A minibinder for an arginine-rich face of a tail terminator

One arginine, set in a strand of the target and flanked by others on neighbouring segments, gives this site its character: what should a binder place against it? The target is the tail terminator from Pseudonocardiaceae, possibly one domain of it, and the binder is a minibinder of 81 residues. Tail terminators cap the tail tube of phages and related particles.

Target sequence: MPVSLEPLVFPDVEQAVAEFLRARPELSGVPVGSSVPPGFDGTQRAVVLTRLGGVYLDDDRLDNAEVRLDSYGPDKTAAHAVALAVRGVLPLLGVSGGTVFPDVTELQGPCFVLDRRHSDANRYVMRYRFAAQVVSRSA
Starting design: MYDVEVFFHDEDGRAVLGRSIVVPSLKDPAFSILRHLPDFFLADADVRVEQVGPRTQLVTFEAVDREGRRYRVVAIVEERQ

In silico complex, binder last:
């Protein structure tokens, strides 16, 4: 068993996945981030990523991040279309922001839930597991 | 106080229904949640609670509706500040 003298560098999974999604033409003009966009009043399209948790698997050097994805739109149909666009491109995630993702697993497909925290905004919720490779600083 | 988003999965594993509720206490998590969802009843005593973050739990159990339809329920539970 090797002993590392350098700290592990854990990726910011929310940022790395958001960068990937922001680059997709399928989501052109849709803000993607770790929080709702500035001035959000529930009438805009948006994608918000929230890491719920997950575990680091030292044997594989993988951070198995469980992430909630909230897809918003001005009505149910628009929010659903945003969610489906995200769902369609997430399997293409391989490398983003310098982070390698060996595995992307859908845990829950899109389900409609009004967002009480944001003026009952129309929202489809998904959950995904992103396996992100963890490296040591000196590697 | 807890913000709880509850997702009902049918026998094919599809999330077919979502609910957003506020629950004051999670002493008995499945019953605490179902008390706010009067059309659903606990179908099996096997209730799983997984702490996935410092303020976030996943609560998983099975429920049945008034017509006898069975669901696998996943609740995302977040503790309010």
């Amino acid at each position: 068993m090797p002993v590392s003298l350098e700290p592990l560098v854990f990726p910011d999974v929310e940022q790395a996945v958001a960068e990937f999604l922001r680059a997709r033409p399928e989501l052109s003009g849709v803000p993607v981030g770790s929080s709702v966009p500035p001035g959000f009043d529930g009438t805009q399209r948006a994608v918000v990523l929230t890491r719920l948790g997950g575990v680091y698997l030292d044997d594989d050097r993988l951070d198995n991040a469980e992430v909630r994805l909230d897809s918003y739109g001005p009505d149910k149909t628009a929010a659903h279309a945003v969610a489906l666009a995200v769902r369609g491109v997430l399997p293409l995630l391989g490398v983003s922001g310098g982070t390698v993702f060996p595995d992307v697993t859908e845990l829950q497909g899109p389900c409609f839930v009004l967002d009480r925290r944001h003026s009952d905004a129309n929202r489809y919720v998904m959950r995904y597991r992103f396996a992100a490779q963890v490296v040591s600083r000196s590697a | 106080m807890y913000d709880v988003e509850v997702f009902f999965h049918d026998e094919d594993g599809r999330a077919v229904l979502g609910r957003s509720i506020v629950v004051p206490s999670l002493k008995d998590p499945a019953f605490s949640i179902l008390r706010h969802l009067p059309d659903f009843f606990l179908a099996d005593a096997d209730v799983r609670v997984e702490q996935v973050g410092p303020r976030t739990q996943l609560v998983t159990f099975e429920a049945v509706d008034r017509e006898g339809r069975r669901y696998r329920v996943v609740a995302i539970v977040e503790e309010r500040q």

That arginine is the target's Arg68. Nearby lie the target's Arg117 and Arg123, a less polar patch of Cys111, Val113 and Val125, and, further along, Leu52. In the starting design, the binder's Glu5 forms salt bridges with Arg68 and Arg123, its Glu78 with Arg68 and Arg117, and its Phe7 covers the less polar patch. Every gain, loss or absence of change described below is a computed estimate, as are the structures; nothing has been measured. Each variant is compared with the incumbent, the best design so far.

1. What does L58A do? Leu58 is in the binder's fifth strand, where it only grazes the target's Glu66 and Arg127.
Prediction: the variant is predicted to bind much more weakly, and the incumbent stays. The model finds no reliable placement for it, so there are no new contacts to read. Alanine gives up most of leucine's nonpolar bulk, which may matter even at the edge of the contact.

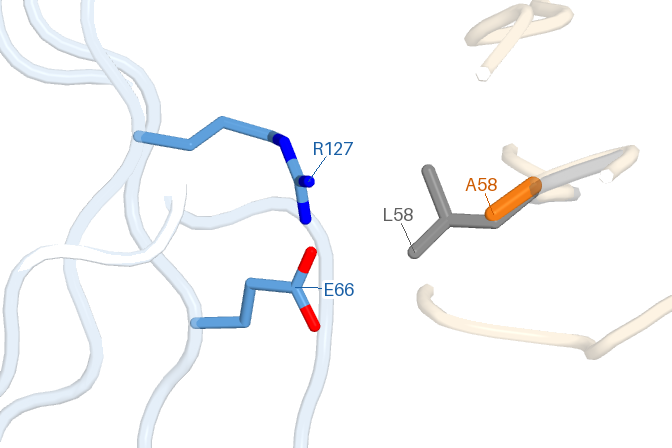
Close-up of L58A laid onto the earlier design's pose, with the old side chain gray, the new one orange, and the target's Glu66 and Arg127 blue. The close-ups each come from a single predicted structure, whose polar contacts are dashed; some don't hold up in repeat predictions, and the text doesn't count them.

2. Can a shorter acid serve in the first strand? The replacement is E5D, and Glu5 forms salt bridges with the target's Arg68 and Arg123.
Prediction: the variant is predicted to bind more tightly and becomes the incumbent, carrying Asp5. The new side chain keeps both salt bridges and adds one to the target's Arg117. The likely reason is that the negative charge now serves three arginines.

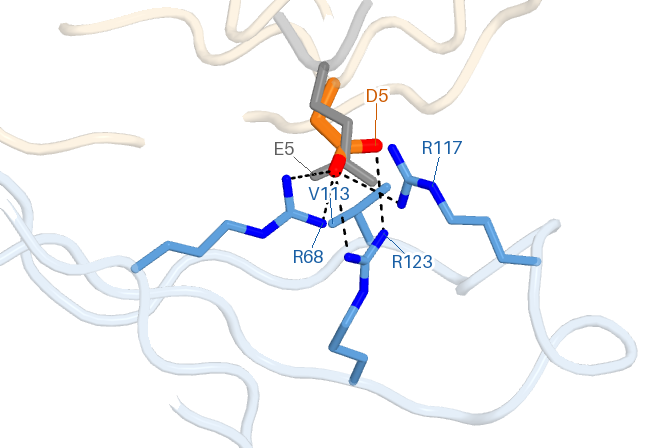
Close-up of E5D, with the target's Arg68, Val113, Arg117 and Arg123.

3. What follows from A15K, V16I and E78L together? Ala15, in a loop, packs against the target's Gln108 and Cys111; Val16, in the second strand, lightly touches Cys111; Glu78, in the sixth strand, forms a salt bridge with Arg117.
Prediction: the modelled interaction gets much weaker, and the incumbent stays. No dependable pose emerges. Losing the acid at 78 and adding a positive charge at 15 both look unfavourable near so many arginines, but the trial cannot divide the blame.

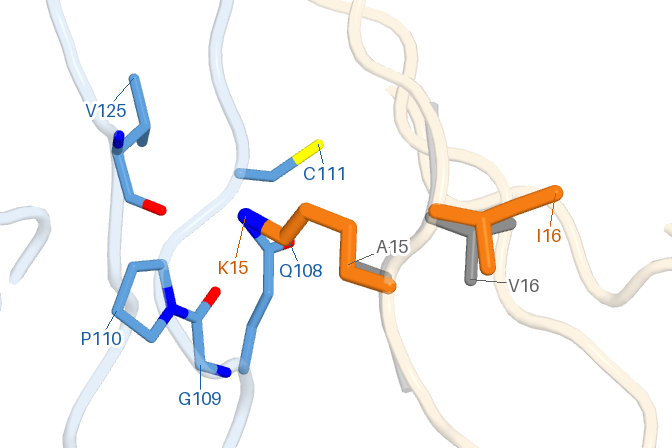
Close-up of A15K and V16I laid onto the earlier design's pose, with the target's Gln108, Cys111 and Val125 among the residues drawn.

4. How does the binder respond to V22E, V52A and E62N? Val22, in the second strand, lightly touches the target's Arg116; Val52, in a loop, packs against Leu52; Glu62, in the fifth strand, has no steady contact with the target.
Prediction: the variant is more likely to bind, by the model, and all three replacements are carried forward. Glu22 now packs against Arg116 and forms a salt bridge with it, while Ala52 still packs against the target's Leu52 and Asn62 touches nothing. The binder's Ile76 gains packing on Arg68, though His9 loses Gln108 and Gly53 loses a backbone hydrogen bond to Leu52. An acid facing an arginine is a plausible source of the gain, but the three changes were not separated.

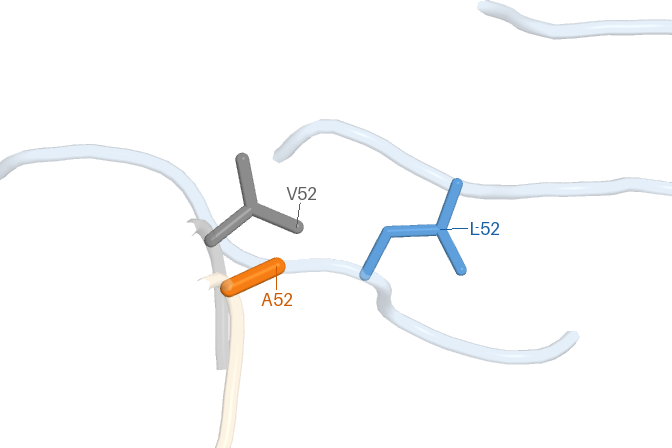
Close-up of V52A, with the target's Leu52.

5. Does an acid belong in the loop at position 53? The replacement is G53D, and Gly53 makes only slight contact with the target's Leu52.
Prediction: binding is predicted to be about the same, so the incumbent keeps Gly53. Asp53 has no steady contact with the target. There was little contact to lose, and a charged side chain has little to offer a leucine.

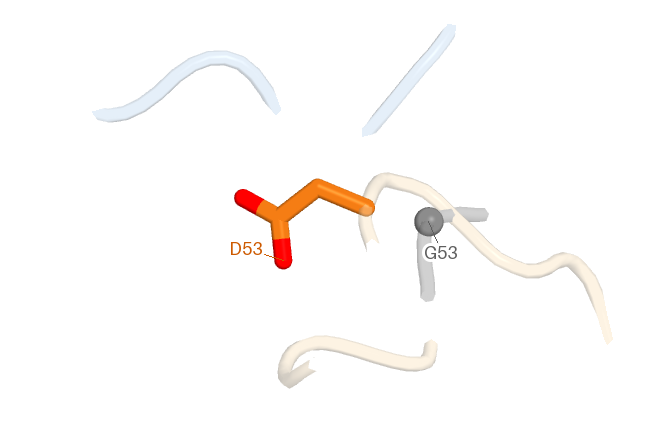
Close-up of G53D, where no target residue is close enough to be drawn.

6. And a long, nonpolar side chain at the same place? The replacement is G53M, again starting from a glycine that merely brushes the target's Leu52.
Prediction: G53M is predicted to strengthen binding, and Met53 joins the incumbent. It packs against Leu52, and the binder's His9 packs on Gln108 again, while Ala52 gives up its own packing on Leu52. Nonpolar surface meeting nonpolar surface is the likely benefit.

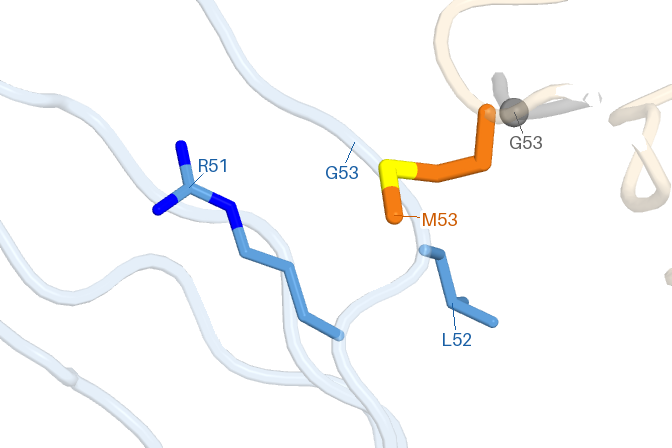
Close-up of G53M, with the target's Arg51, Leu52 and Gly53.

7. What if F7L, S20P and A52M arrive at once? Phe7, in the first strand, packs against the target's Gln108, Cys111, Val113 and Val125; Ser20, in the second, packs on Arg116; Ala52 packs on the target's Gly53.
Prediction: the variant is predicted to bind more weakly, and none of the three is kept. Leu7 retains only Cys111. Pro20 reaches Val113, Leu114 and Arg116, with a backbone hydrogen bond to Arg116, and Met52 touches Leu52, Gly53 and Glu66. Glu22, however, loses its salt bridge with Arg116. The smaller, non-aromatic side chain at 7 may cover the patch less well, though the share of each replacement is unknown.

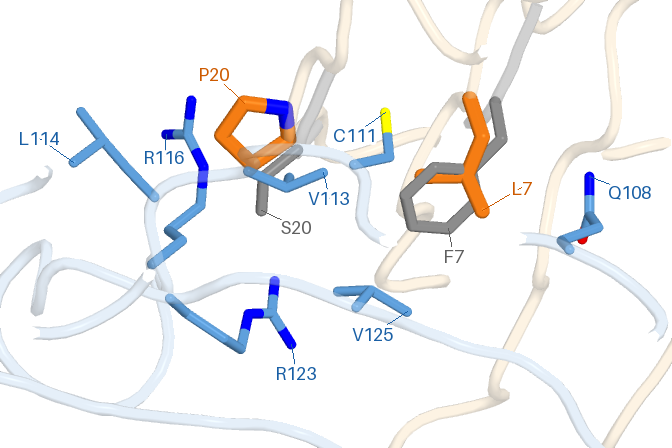
Close-up of F7L and S20P, with the target's Cys111, Val113, Leu114, Arg116 and Val125 among the residues drawn.

8. Would a positive charge suit the loop? The replacement is M53R, and Met53 packs against the target's Leu52.
Prediction: the modelled interaction gets weaker, and Met53 stays. Arg53 gains a salt bridge with the target's Glu14, packs on Arg51 and has its side chain hydrogen-bonded to Arg51's backbone. It gives up Leu52, and Ile76 loses Arg127. The new polar contacts may not repay the lost nonpolar one, with another positive charge now beside Arg51.

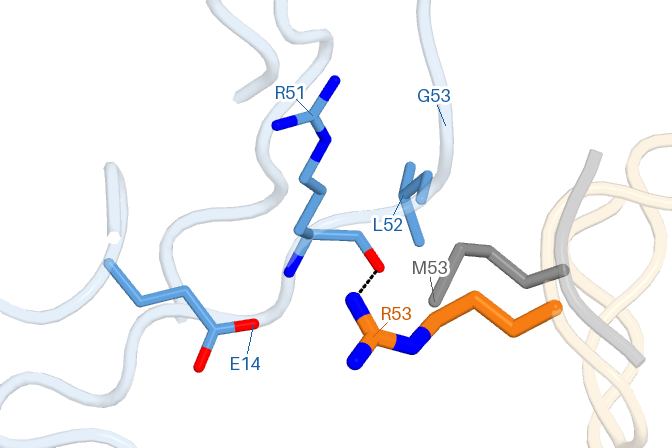
Close-up of M53R, with the target's Glu14, Arg51, Leu52 and Gly53.

9. What do P24S, T56I and T60E change? Pro24, in a loop, and Thr60, in the fifth strand, have no steady contact with the target; Thr56, also in the fifth strand, just touches Leu52.
Prediction: the variant is predicted to bind more tightly, and all three replacements enter the incumbent. Ile56 now packs against the target's Leu52, while Ser24 and Glu60 still touch nothing. There are costs: the binder's Asp3 loses a salt bridge with Arg117, and Asp5 sits near the target's Asp70, like charge to like. The added nonpolar contact at 56 is a reasonable explanation, but not an isolated one.

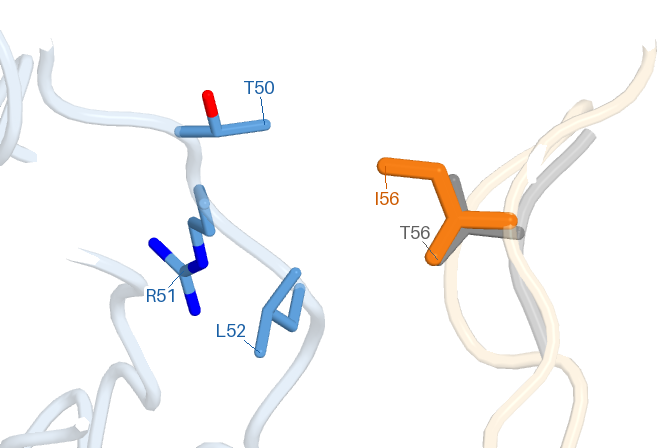
Close-up of T56I, with the target's Thr50, Arg51 and Leu52.

10. Is there room for an aromatic ring in the sixth strand? The replacement is I76F, and Ile76 packs against the target's Leu52, Arg68 and Arg127.
Prediction: I76F is predicted to weaken binding greatly, and Ile76 stays. Phe76 touches the same three residues, but Asp5 loses its salt bridge with Arg117 and Met53 its packing on the target's Gly53. The bulkier ring may disturb its neighbours.

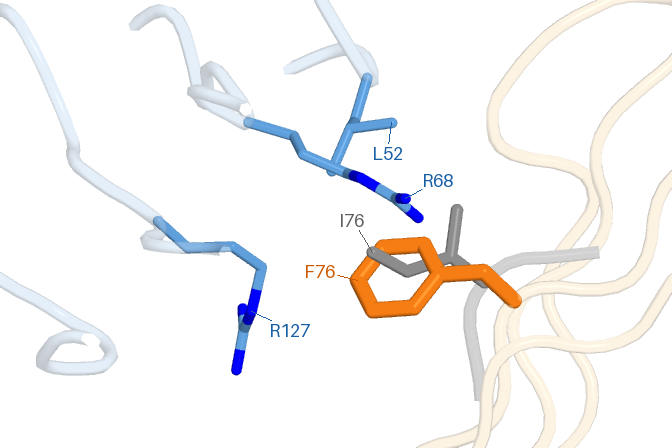
Close-up of I76F, with the target's Leu52, Arg68 and Arg127.

11. Does the length of the acid matter at position 22? The replacement is E22D, and Glu22 forms a salt bridge with the target's Arg116.
Prediction: the modelled interaction is essentially unchanged, and the incumbent keeps Glu22. Asp22 makes the same salt bridge, so the charge appears to count for more than the length.

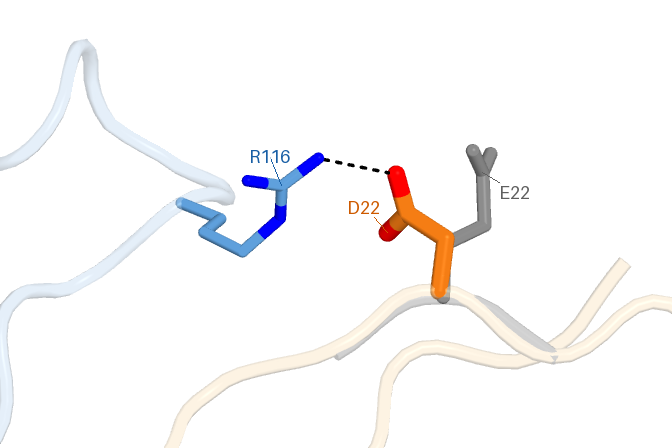
Close-up of E22D, with the target's Arg116.

12. What becomes of I21F, E22D and M53K in combination? Ile21, in the second strand, grazes the target's Arg116; Glu22 pairs with that same arginine; Met53 packs on Arg51, Leu52 and Gly53.
Prediction: the variant is much less likely to bind, by the model, and is set aside. Phe21 and Asp22 keep the contacts of their predecessors, while Lys53 keeps only a hydrogen bond from its side chain to Arg51's backbone. E22D alone was neutral, so suspicion falls on the other two or on the combination; the nonpolar packing lost at 53 is one likely cost.

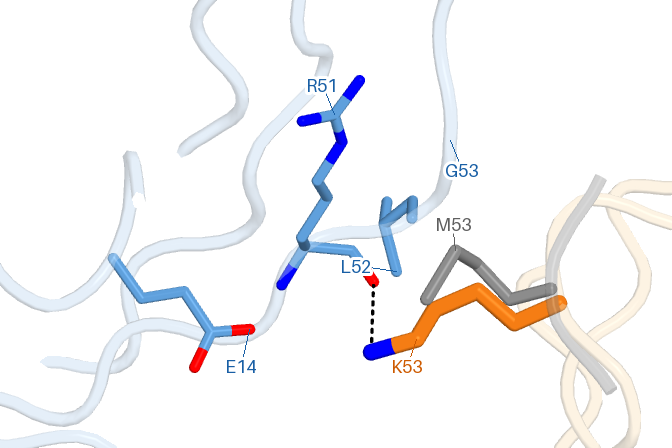
Close-up of M53K, with the target's Glu14, Arg51, Leu52 and Gly53.

13. Can tyrosine stand in for an acid beside the arginines? The replacement is E78Y, and Glu78 forms salt bridges with the target's Arg68 and Arg117.
Prediction: the variant is predicted to bind more weakly, and Glu78 stays. Tyr78 packs on Arg68 and hydrogen-bonds to it, but Arg117 is left without this partner. Tyrosine brings no negative charge, which probably explains the loss.

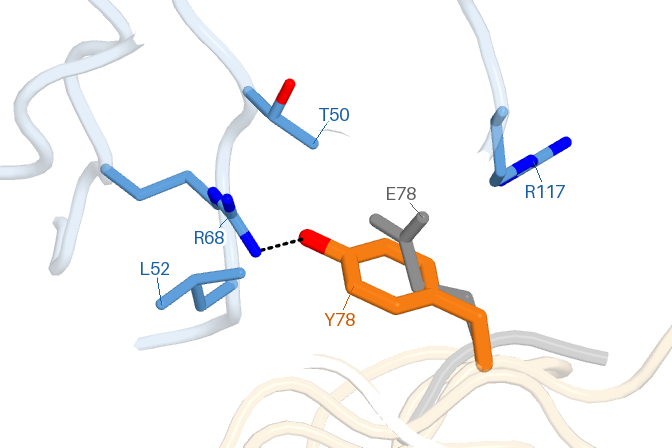
Close-up of E78Y, with the target's Thr50, Leu52, Arg68 and Arg117.

14. How do I21L, I56V and L58Y fare together? Ile21 lightly touches the target's Arg116, Ile56 packs on Leu52, and Leu58 grazes Leu52 and Glu66.
Prediction: the modelled interaction gets much weaker, and the incumbent stays. Leu21 and Val56 keep their contacts, Tyr58 gains a hydrogen bond to Glu66, and Asp3 regains its salt bridge with Arg117. Met53 loses Arg51 and Ile76 loses Arg68. These modest shifts do not clearly account for so large a drop.

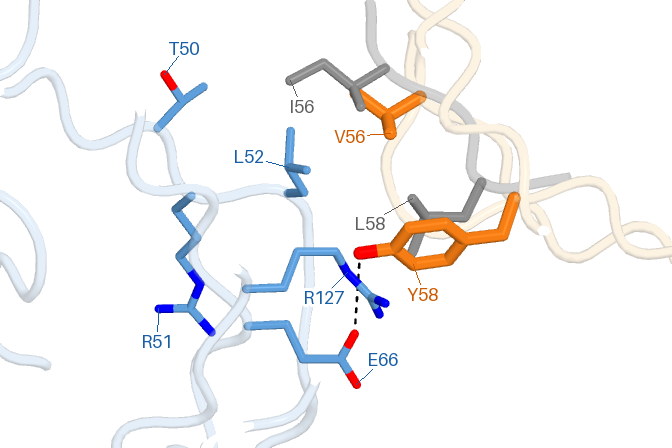
Close-up of L58Y and I56V, with the target's Leu52, Glu66 and Arg127 among the residues drawn.

15. What do L17Y, I21V and V74A do at the margins? All three old residues touch the target only lightly: Leu17 at Cys111, Ile21 at Arg116, and Val74, in the sixth strand, at Arg127.
Prediction: the variant is predicted to bind more weakly, and nothing is carried forward. The new side chains touch the same residues just as lightly. His9 gains a hydrogen bond to Gln108, and Met53 loses Arg51. The contacts leave the result unexplained.

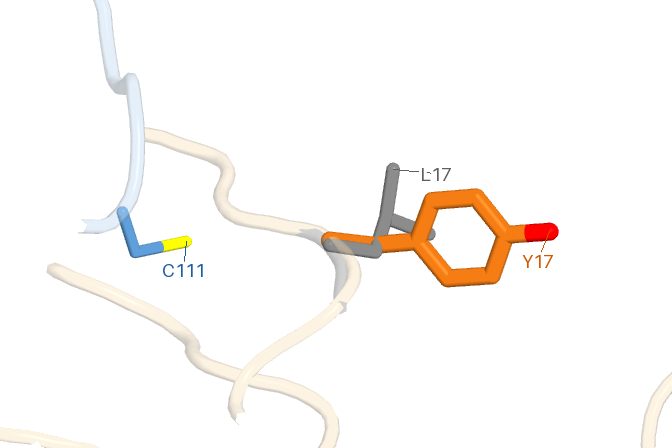
Close-up of L17Y, with the target's Cys111.

16. Do other nonpolar shapes, or a small polar one, work in M53L, L58I and I76T? Met53 packs on the target's Arg51, Leu52 and Gly53, Leu58 grazes Leu52 and Glu66, and Ile76 packs on Leu52, Arg68 and Arg127.
Prediction: the variant is predicted to bind far more weakly, and the incumbent stays. The model offers no trustworthy pose. Threonine is smaller and more polar than isoleucine, a possible cost at 76, but the three changes cannot be told apart.

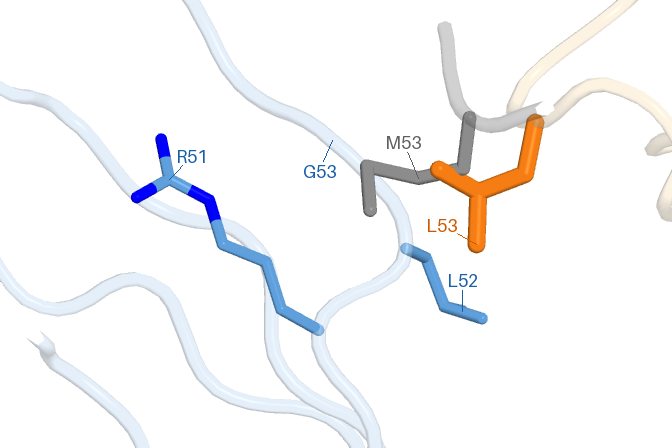
Close-up of M53L, with the target's Arg51, Leu52 and Gly53.

17. Would a larger aromatic cover the less polar patch? The replacement is F7W, and Phe7 packs against the target's Gln108, Cys111, Val113 and Val125.
Prediction: F7W is predicted to weaken binding greatly, and Phe7 stays. Trp7 keeps Cys111 and Val125 but loses Gln108 and Val113; Ala15 also loses Gln108, and Met53 loses Arg51. Tryptophan's extra size probably does not fit here.

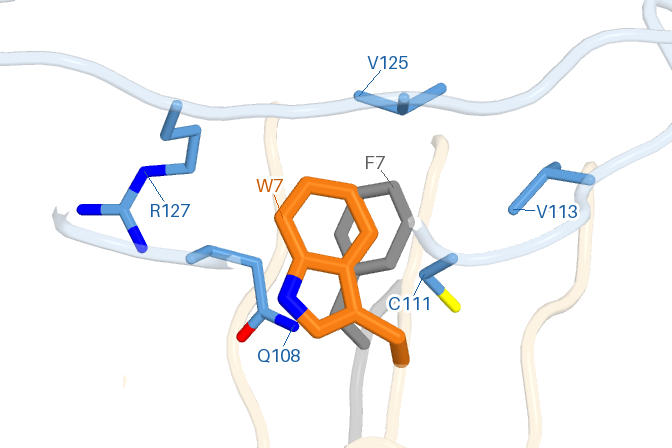
Close-up of F7W, with the target's Gln108, Cys111, Val113, Val125 and Arg127.

Which design finishes best? It is the variant made by P24S, T56I and T60E, which also carries E5D, V22E, V52A, E62N and G53M. It is predicted to bind much more tightly than the starting design, with a confidently modelled interface.

Final design: MYDVDVFFHDEDGRAVLGRSIEVSSLKDPAFSILRHLPDFFLADADVRVEQAMPRIQLVEFNAVDREGRRYRVVAIVEERQ

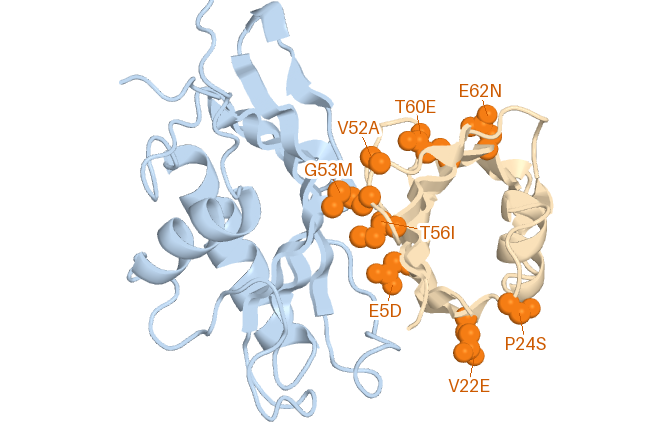
The whole final complex, target pale blue and binder pale orange, with the side chains that differ from the start as orange spheres.

What does this target want from a binder? The predictions favor negative charge facing its arginines. Aspartate at position 5 serves Arg68, Arg117 and Arg123, and improves on glutamate when changed alone. Position 78 favors glutamate over tyrosine. Position 22 accepts either acid opposite Arg116, although the acid first arrived there alongside other changes.

The less polar patch of Cys111, Val113 and Val125 favors phenylalanine at position 7. Tryptophan alone is much weaker by prediction, and leucine appeared only in a weaker combination. Beside it, the small Ala15 fits against Gln108 and Cys111; lysine there was tried only within a failing group.

Around the target's Leu52, the predictions favor nonpolar side chains. Methionine at 53 beats glycine and arginine, aspartate adds nothing over glycine, and lysine and leucine were seen only in poor combinations. Isoleucine at 56 looks helpful but was never isolated. At 76, isoleucine is favored clearly over phenylalanine. Leu58 deserves to be left alone despite its slight contact, since alanine there is costly by prediction.

What should be avoided, then, is removing acids that face the arginines, placing positive charge in the loop at 53, and enlarging the aromatic at 7 or the side chain at 76. A new hydrogen bond or salt bridge is no guarantee of a gain: several weaker variants had one.